Q: The target is thioredoxin from Methanosarcinaceae, with this sequence: MNEDDFNESDVIEATDENWEELIENQEKPMVVMFYLPTCAHCKDIEPYFRQYATEFRDSCTFIRMNGLLSARTARRYAVRATPTFKFFCRGKPIKEEVGMVYPSILRKSIEDLVRHGNECVLHTTPMPDEVSPYE

The starting binder is a nanobody: QWQLVESGGGLVQAGGSLRLSCTASGFTNIIEEMGWYRQTAGNEREWVALITRSMRTSYADSVKGRFTISRDNAKNTVYLQMNSLKPEDTAVYYCTALEDVPSLGLFRFYWGQGTPVTVSS

A model of the two together, with the target as the first chain:
Amino acid sequence: MNEDDFNESDVIEATDENWEELIENQEKPMVVMFYLPTCAHCKDIEPYFRQYATEFRDSCTFIRMNGLLSARTARRYAVRATPTFKFFCRGKPIKEEVGMVYPSILRKSIEDLVRHGNECVLHTTPMPDEVSPYE
Amino acid sequence: QWQLVESGGGLVQAGGSLRLSCTASGFTNIIEEMGWYRQTAGNEREWVALITRSMRTSYADSVKGRFTISRDNAKNTVYLQMNSLKPEDTAVYYCTALEDVPSLGLFRFYWGQGTPVTVSS
């Protein structure tokens, strides 16, 4: 039914208060965008993130988190830059994209996550973080 | 190695004033934005004020008219003048800095260690 596409953003706003519930009850692959309201790169990519959230809503959960207000979660996953996209399968982070990426690259990462969602624990290897704020 | 060094916190009577400062050093790129967040006991951190490199300011509704943020770009130092303080302003105040890293297409964000402010009634 396509009527639901008009009404609400398919992006969940997460905080330190609700993060554990979201990750522990994960039933679909999740992609999380860590953002800041004043981040120009975040503003540039956000319309595409929302578009993909609608497009993939039946196969992937889309979340955004303010990287400064959600300091505990950002620290837990070593997030020190925005935008940062974290990809979760069965409650575990399996990939990240740090900084501005072309929307087509973000889309491909989402497609890859969705394609392997049911097999995440068997076939996924965390990618090295090439742009760690701590490195 | 970067640093954010806060000062100016302490104990003050309601109706009084304090001035916080925070100096950023050891950054290789421009600090586009500096600001202040605060955290009261048992609550999440809340935004207080921010100031951009071009001196645009923004304030949370709860502090408008009482707090003034300012910045010295040459020293990478941000100030928060807090007037007409209320017991509700009691919190740990955190300096933040937003570093623009154009070579990587990202902004890095940093937290200070926090400086406690207590406003007694």
């Amino acid at each position: 039914m396509n009527e639901d596409d008009f009404n609400e953003s398919d992006v969940i706003e997460a905080t330190d208060e609700n993060w554990e519930e979201l990750i522990e009850n994960q039933e679909k692959p999740m992609v999380v965008m860590f953002y800041l309201p004043t981040c120009a790169h975040c503003k540039d990519i956000e319309p595409y993130f929302r578009q993909y959230a609608t497009e993939f809503r039946d196969s992937c959960t889309f979340i955004r988190m303010n990287g400064l207000l959600s300091a505990r979660t950002a620290r837990r996953y070593a997030v020190r830059a925005t935008p940062t996209f974290k990809f979760f399968c069965r409650g575990k982070p399996i990939k990240e994209e740090v900084g501005m990426v072309y929307p087509s690259i973000l889309r491909k990462s989402i497609e890859d996550l969705v394609r392997h969602g049911n097999e995440c624990v068997l076939h996924t290897t965390p990618m090295p973080d090439e742009v760690s704020p701590y490195e | 190695q970067w640093q954010l060094v806060e000062s100016g916190g302490g104990l003050v009577q309601a109706g009084g004033s304090l001035r916080l400062s925070c100096t950023a050093s050891g950054f290789t790129n421009i600090i586009e934005e500096m600001g202040w967040y605060r955290q009261t006991a048992g609550n999440e951190r809340e935004w207080v004020a921010l100031i951009t490199r071009s001196m645009r300011t923004s304030y949370a509704d709860s502090v408008k008219g009482r707090f003034t943020i300012s910045r010295d770009n040459a020293k990478n130092t941000v100030y928060l003048q807090m007037n007409s303080l209320k017991p509700e302003d009691t919190a740990v105040y955190y300096c933040t800095a937003l570093e623009d890293v154009p070579s990587l297409g990202l902004f890095r964000f940093y937290w200070g260690q926090g400086t406690p402010v207590t406003v007694s009634s």

How does it sit on the target?

A: The structures and outcomes here are all predictions, with no binding measurements behind them. Numbering runs sequentially along each chain and follows no antibody scheme.

The binder's CDR3 loop makes backbone-to-backbone hydrogen bonds from Gly105, Phe107 and Phe109 to the target's Met100, Thr82 and Arg80, respectively. The Phe109 ring settles among target Leu36, Gly67, Leu68 and Val79 through Thr82. Framework residues Tyr37 and Trp111 also cover target Leu68, while Glu33 in CDR1 hydrogen-bonds to target Thr38.

Q: What happens with S58K and V101I?

A: Computed binding goes up sharply, and this variant becomes the current lead. Neither position 58 in CDR2 nor 101 in CDR3 holds a steady target contact, before or after. Binder Asp100 gains a hydrogen bond to target His41, so the effect may be indirect, but neither replacement can be credited alone.

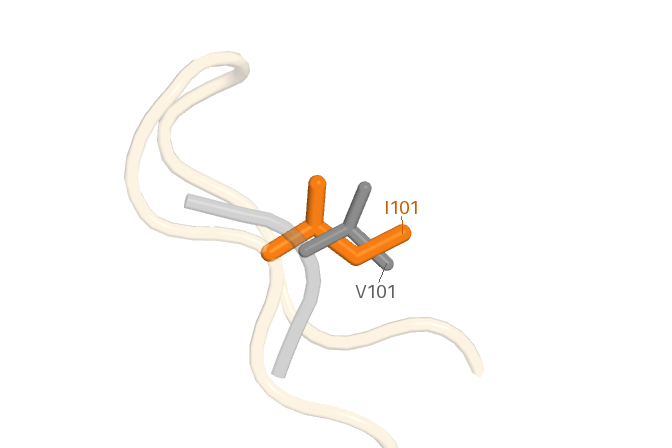
V101I is shown with the old side chain gray and the new one orange; target residues, blue in close-ups, are too distant to appear. Each close-up shows one of several predicted models, with close polar atoms joined by dashes; the text follows the consensus of the predictions, so the two can differ.

Q: And G105T with R108Q?

A: The pair is computed to be strongly unfavorable. In the current lead, Gly105 bonds to the backbone of target Met100, and Arg108 grazes target Arg80 and Ala81. The variant cannot be placed reliably, so there are no new contacts to explain the loss.

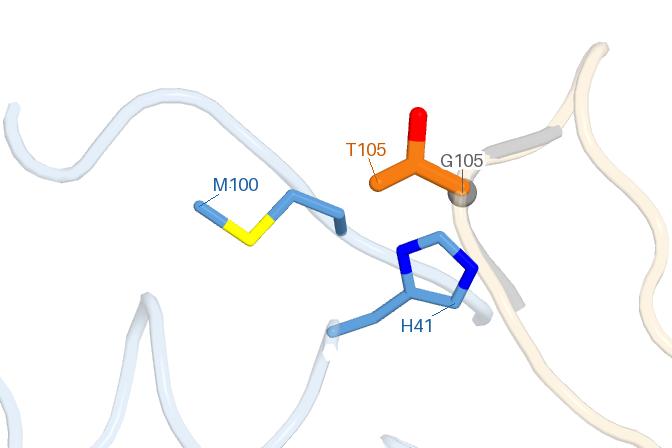
G105T is overlaid on the earlier design's pose, beside target His41 and Met100.

Q: What about L106V and F107V?

A: They are computed to be favorable, and both carry forward. Val106 keeps leucine's contacts with target Ala81 and Gly99 and adds Val98. Val107 gives up the ring's contact with target His41 but still meets Cys39 and bonds to the Thr82 backbone. Valine favors an extended backbone, which may suit this hydrogen-bonded stretch.

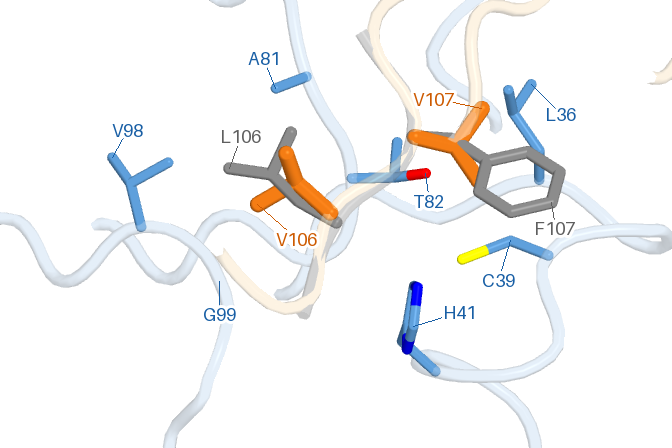
L106V and F107V appear with target Cys39, His41, Ala81, Thr82, Val98 and Gly99.

Q: How do V107F and F109L fare?

A: Computed binding goes down steeply, and no dependable pose emerges. Leucine may fill the hollow around target Leu36 and Leu68 less well than the broad Phe109 ring, although Val107, against target Cys39, is lost at the same time.

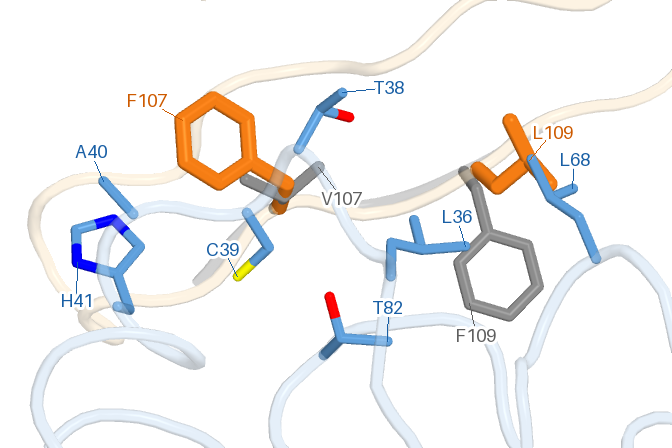
V107F and F109L are superimposed on the earlier pose, near target Leu36, Cys39, His41 and Leu68.

Q: What do L98I and R108W do?

A: This variant is computed to be unfavorable. Ile98 retains the contact with target Leu36 and adds Leu68, while Trp108 rests on target Arg80 and Ala81, which arginine only brushed. Elsewhere, binder Glu44 trades its salt bridge with target Arg72 for hydrogen bonds to Thr15 and the Glu17 backbone, and binder Val106 leaves target Val98. Those losses may outweigh the added packing.

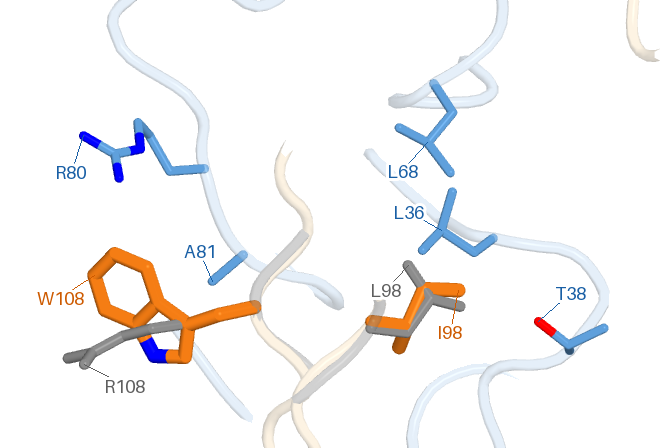
L98I and R108W are drawn with target Leu36, Leu68, Arg80 and Ala81.

Q: And E33N, L98Y and S103L together?

A: Computed binding goes down a long way. Asn33 preserves the hydrogen bond to target Thr38, and position 103 has no steady contact either way. Tyr98 lies against target Leu68 instead of Leu36, while binder Tyr37 loses Leu68. The larger ring may disturb that hydrophobic patch, though its effect is not isolated.

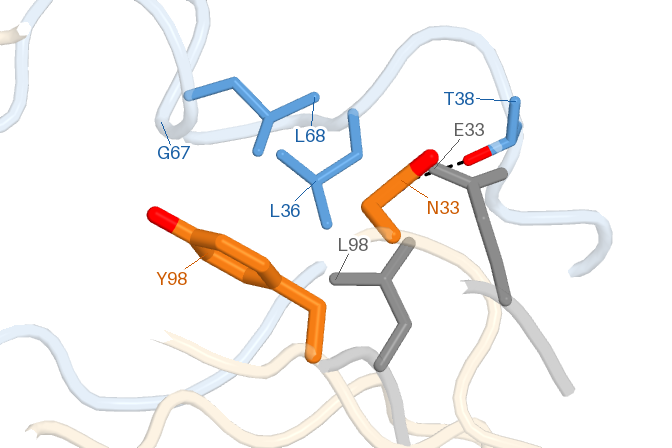
L98Y and E33N are shown near target Leu36, Thr38, Gly67 and Leu68.

Q: What comes of G105L with F109L?

A: The combination is computed to be very unfavorable, with no trustworthy placement. In the current lead, Gly105 lightly touches the target around His41 and Met100, while Phe109 is well enclosed. Another large drop involving F109L suggests that the ring matters, but again a second replacement accompanies it.

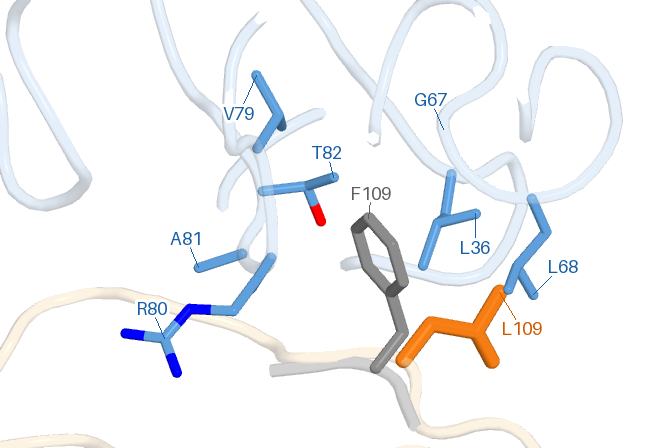
F109L is laid onto the earlier pose among target Leu36, Gly67, Leu68 and Val79 through Thr82.

Q: How about E33I and V107N?

A: Computed binding goes down markedly. Ile33 touches target Leu68, but its side chain cannot make glutamate's hydrogen bond to Thr38. Asn107 keeps valine's contacts with target Cys39 and Thr82. Losing a hydrogen bond and putting a polar amide in a packed position could both be costly.

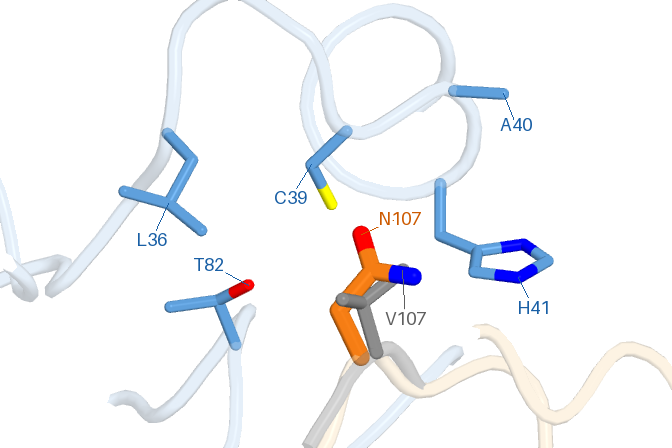
V107N appears beside target Leu36, Cys39, His41 and Thr82.

Q: What if E33I comes with V106L and V107L?

A: That set is computed to be strongly unfavorable. Ile33 again swaps the bond to target Thr38 for contact with Leu68. Leu106 loses target Val98, while Leu107 keeps valine's partners. Binder Leu98 also parts from target Leu36, and Phe109 from target Val79, suggesting a poorer fit across the site.

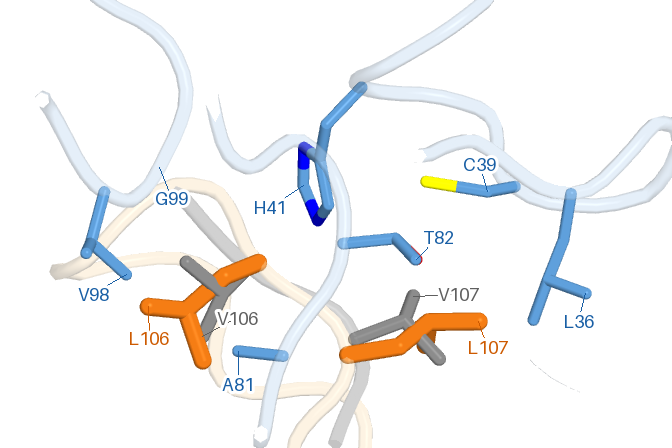
V106L and V107L are drawn with target Cys39, Ala81, Thr82, Val98 and Gly99.

Q: What is the result of S103Y, G105R and V106L?

A: Computed binding goes up, and all three join the current lead. Where Gly105 only skimmed the surface, Arg105 lies against target Met100 and makes a backbone hydrogen bond with it. Tyr103, like serine, has no steady contact, and Leu106 keeps target Ala81 and Gly99 but loses Val98. Arginine's long aliphatic stem plausibly suits methionine, though the gain belongs to the three together.

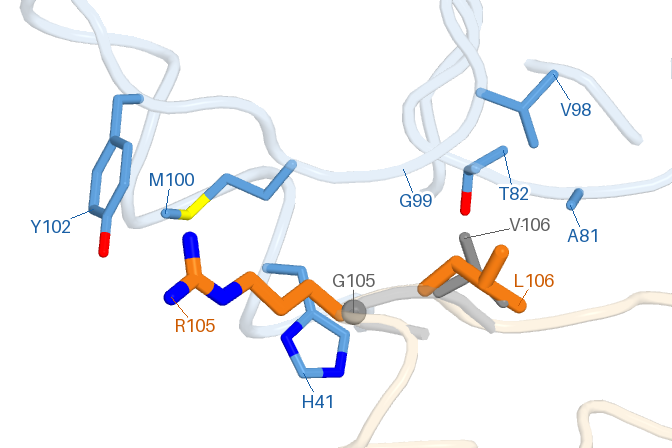
G105R and V106L are shown with target Ala81, Val98, Gly99, Met100 and Tyr102.

Q: And R108M with F109W?

A: They are computed to be unfavorable. Met108 sits more closely on target Arg80 than arginine did, and Trp109 keeps all of phenylalanine's partners, including the backbone bond. The contacts do not explain the decline.

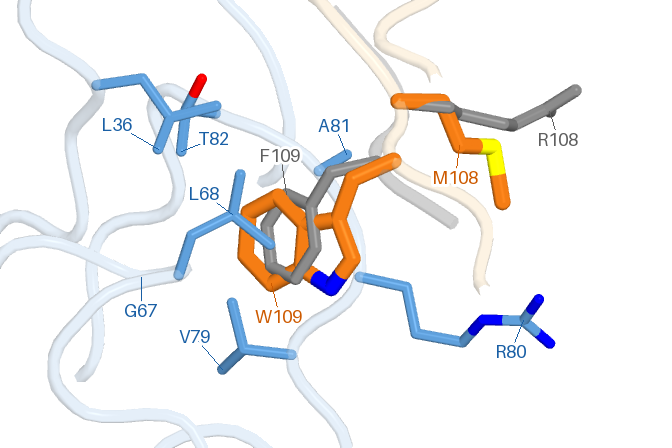
F109W and R108M appear among target Leu36, Leu68 and Val79 through Thr82.

Q: How do L104A and V107H compare with the current lead?

A: Computed binding goes down substantially. Position 104 remains at the fringe, near target Gly99. His107 keeps the contacts with target Cys39 and Thr82 and adds His41. A larger, more polar ring may fit less comfortably than valine despite touching more of the target.

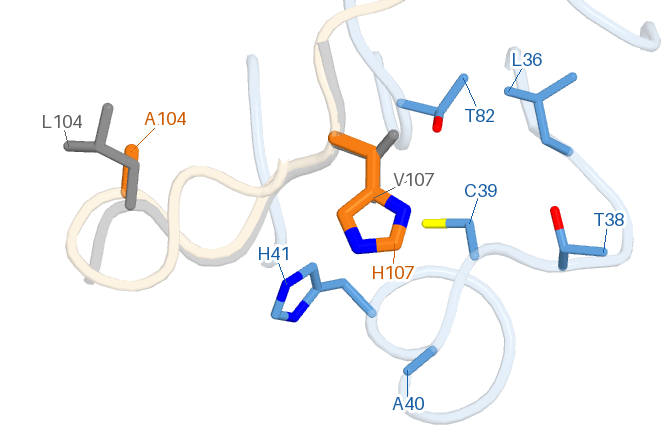
V107H and L104A are shown with target Thr38, Cys39, His41 and Thr82.

Q: What about V107H paired with D100H?

A: This pairing is computed to be unfavorable. His100 hydrogen-bonds to target His41 as aspartate did, and His107 retains valine's contacts with target Cys39 and Thr82. These unchanged partners leave the cause unclear.

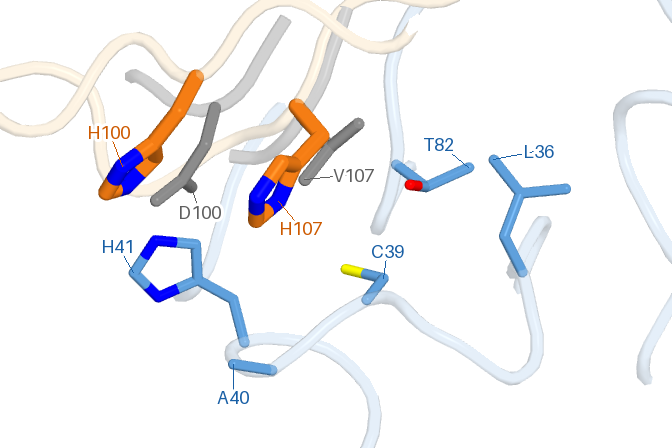
V107H and D100H are drawn near target Cys39, Ala40, His41 and Thr82.

Q: What happens with R105G and V107F?

A: With both starting residues restored, computed binding goes down. Gly105 keeps the backbone bond to target Met100 but loses the packing against it. Phe107 adds target His41 to valine's contacts. The result fits a preference for Arg105, Val107 or both.

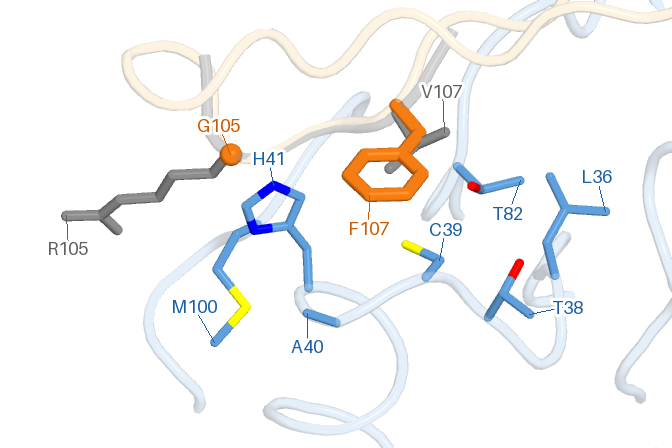
V107F and R105G appear with target Cys39, His41, Thr82 and Met100.

Q: And T96V, L106H and V107Q?

A: Together they are computed to be highly unfavorable. Val96 sits more firmly on target Leu68 than threonine did, and His106 adds target Val98 to leucine's contacts. However, Gln107 leaves target Cys39, keeping only the backbone bond to Thr82, and binder Asp100 loses its bond to target His41. Weakening that side of the interface may cost more than the new contacts return.

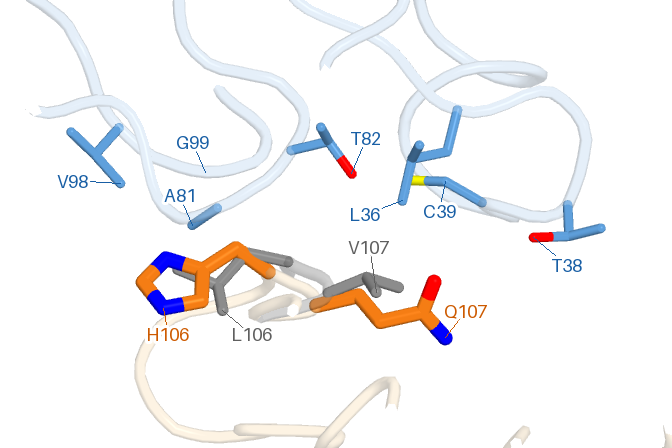
L106H and V107Q are shown beside target Cys39, Ala81, Thr82, Val98 and Gly99.

Q: How does I101Q with V107H do?

A: Computed binding goes down. Gln101 loses isoleucine's faint touch on target His41, while His107 reaches that residue and keeps valine's contacts. Histidine at 107 accompanies a decline with each different partner replacement, which suggests that it suits the position poorly.

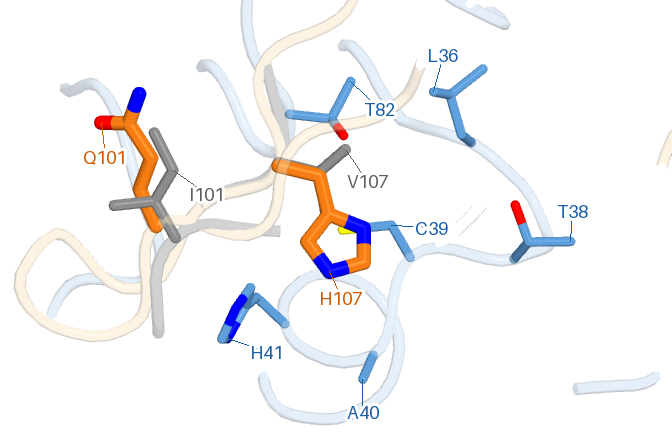
V107H and I101Q are drawn with target Leu36, Cys39, His41 and Thr82.

Q: What about L106F and V107L?

A: The variant is computed to be strongly unfavorable, and its position on the target is uncertain. In the current lead, Leu106 rests on target Ala81 and Gly99, and Val107 on target Cys39. Enlarging both may crowd the paired backbones, but no reliable structure confirms this.

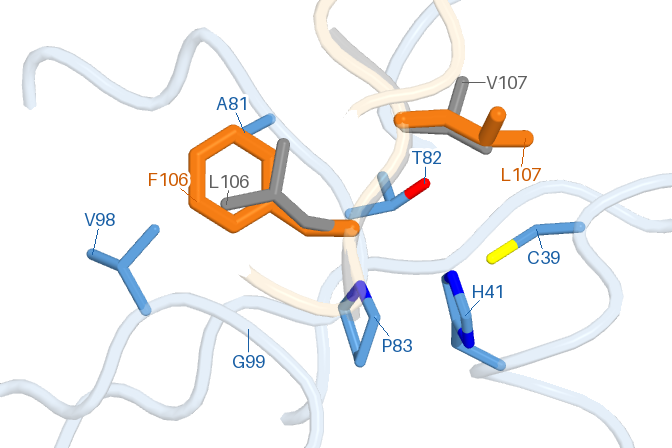
L106F and V107L are overlaid on the earlier pose, near target Cys39, His41, Ala81 and Gly99.

Q: Which design ranks highest overall?

A: It is the variant carrying S58K, V101I, S103Y, G105R and F107V, with position 106 back at its starting leucine. Its computed binding is far above that of the start, and its interface is predicted with confidence.

Its sequence is: QWQLVESGGGLVQAGGSLRLSCTASGFTNIIEEMGWYRQTAGNEREWVALITRSMRTKYADSVKGRFTISRDNAKNTVYLQMNSLKPEDTAVYYCTALEDIPYLRLVRFYWGQGTPVTVSS

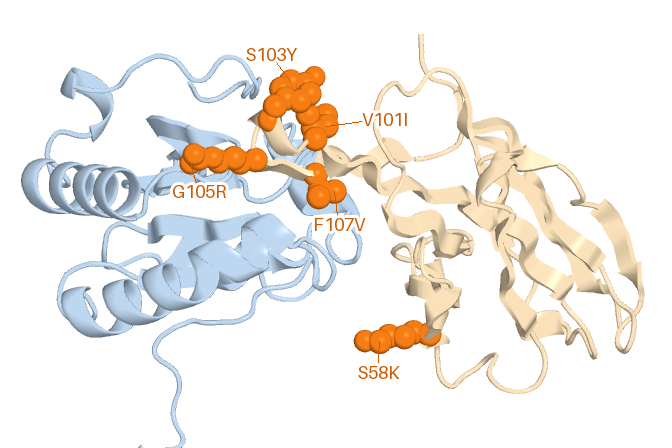
The whole complex shows the target in pale blue and the binder in pale orange, with side chains that differ from the start as orange spheres.

Q: What does this target want from a binder?

A: The predictions favor a CDR3 whose backbone bonds to target Met100, Thr82 and Arg80 through positions 105, 107 and 109. Along it, they favor arginine at 105 against target Met100, leucine or valine at 106 over target Ala81 and Gly99, compact valine at 107 beside target Cys39, and phenylalanine at 109 between target Leu36 and Leu68. Around this core, binder Tyr37, Leu98 and Trp111 cover the hydrophobic patch, while Glu33 and Asp100 hydrogen-bond to target Thr38 and His41.

The predictions weigh against variants with larger or polar residues at 107, leucine or tryptophan at 109, or isoleucine at 33. Because the replacements come in groups, each single-position preference is an inference. Added contact alone is a poor guide, since several variants gain contacts while their computed binding goes down.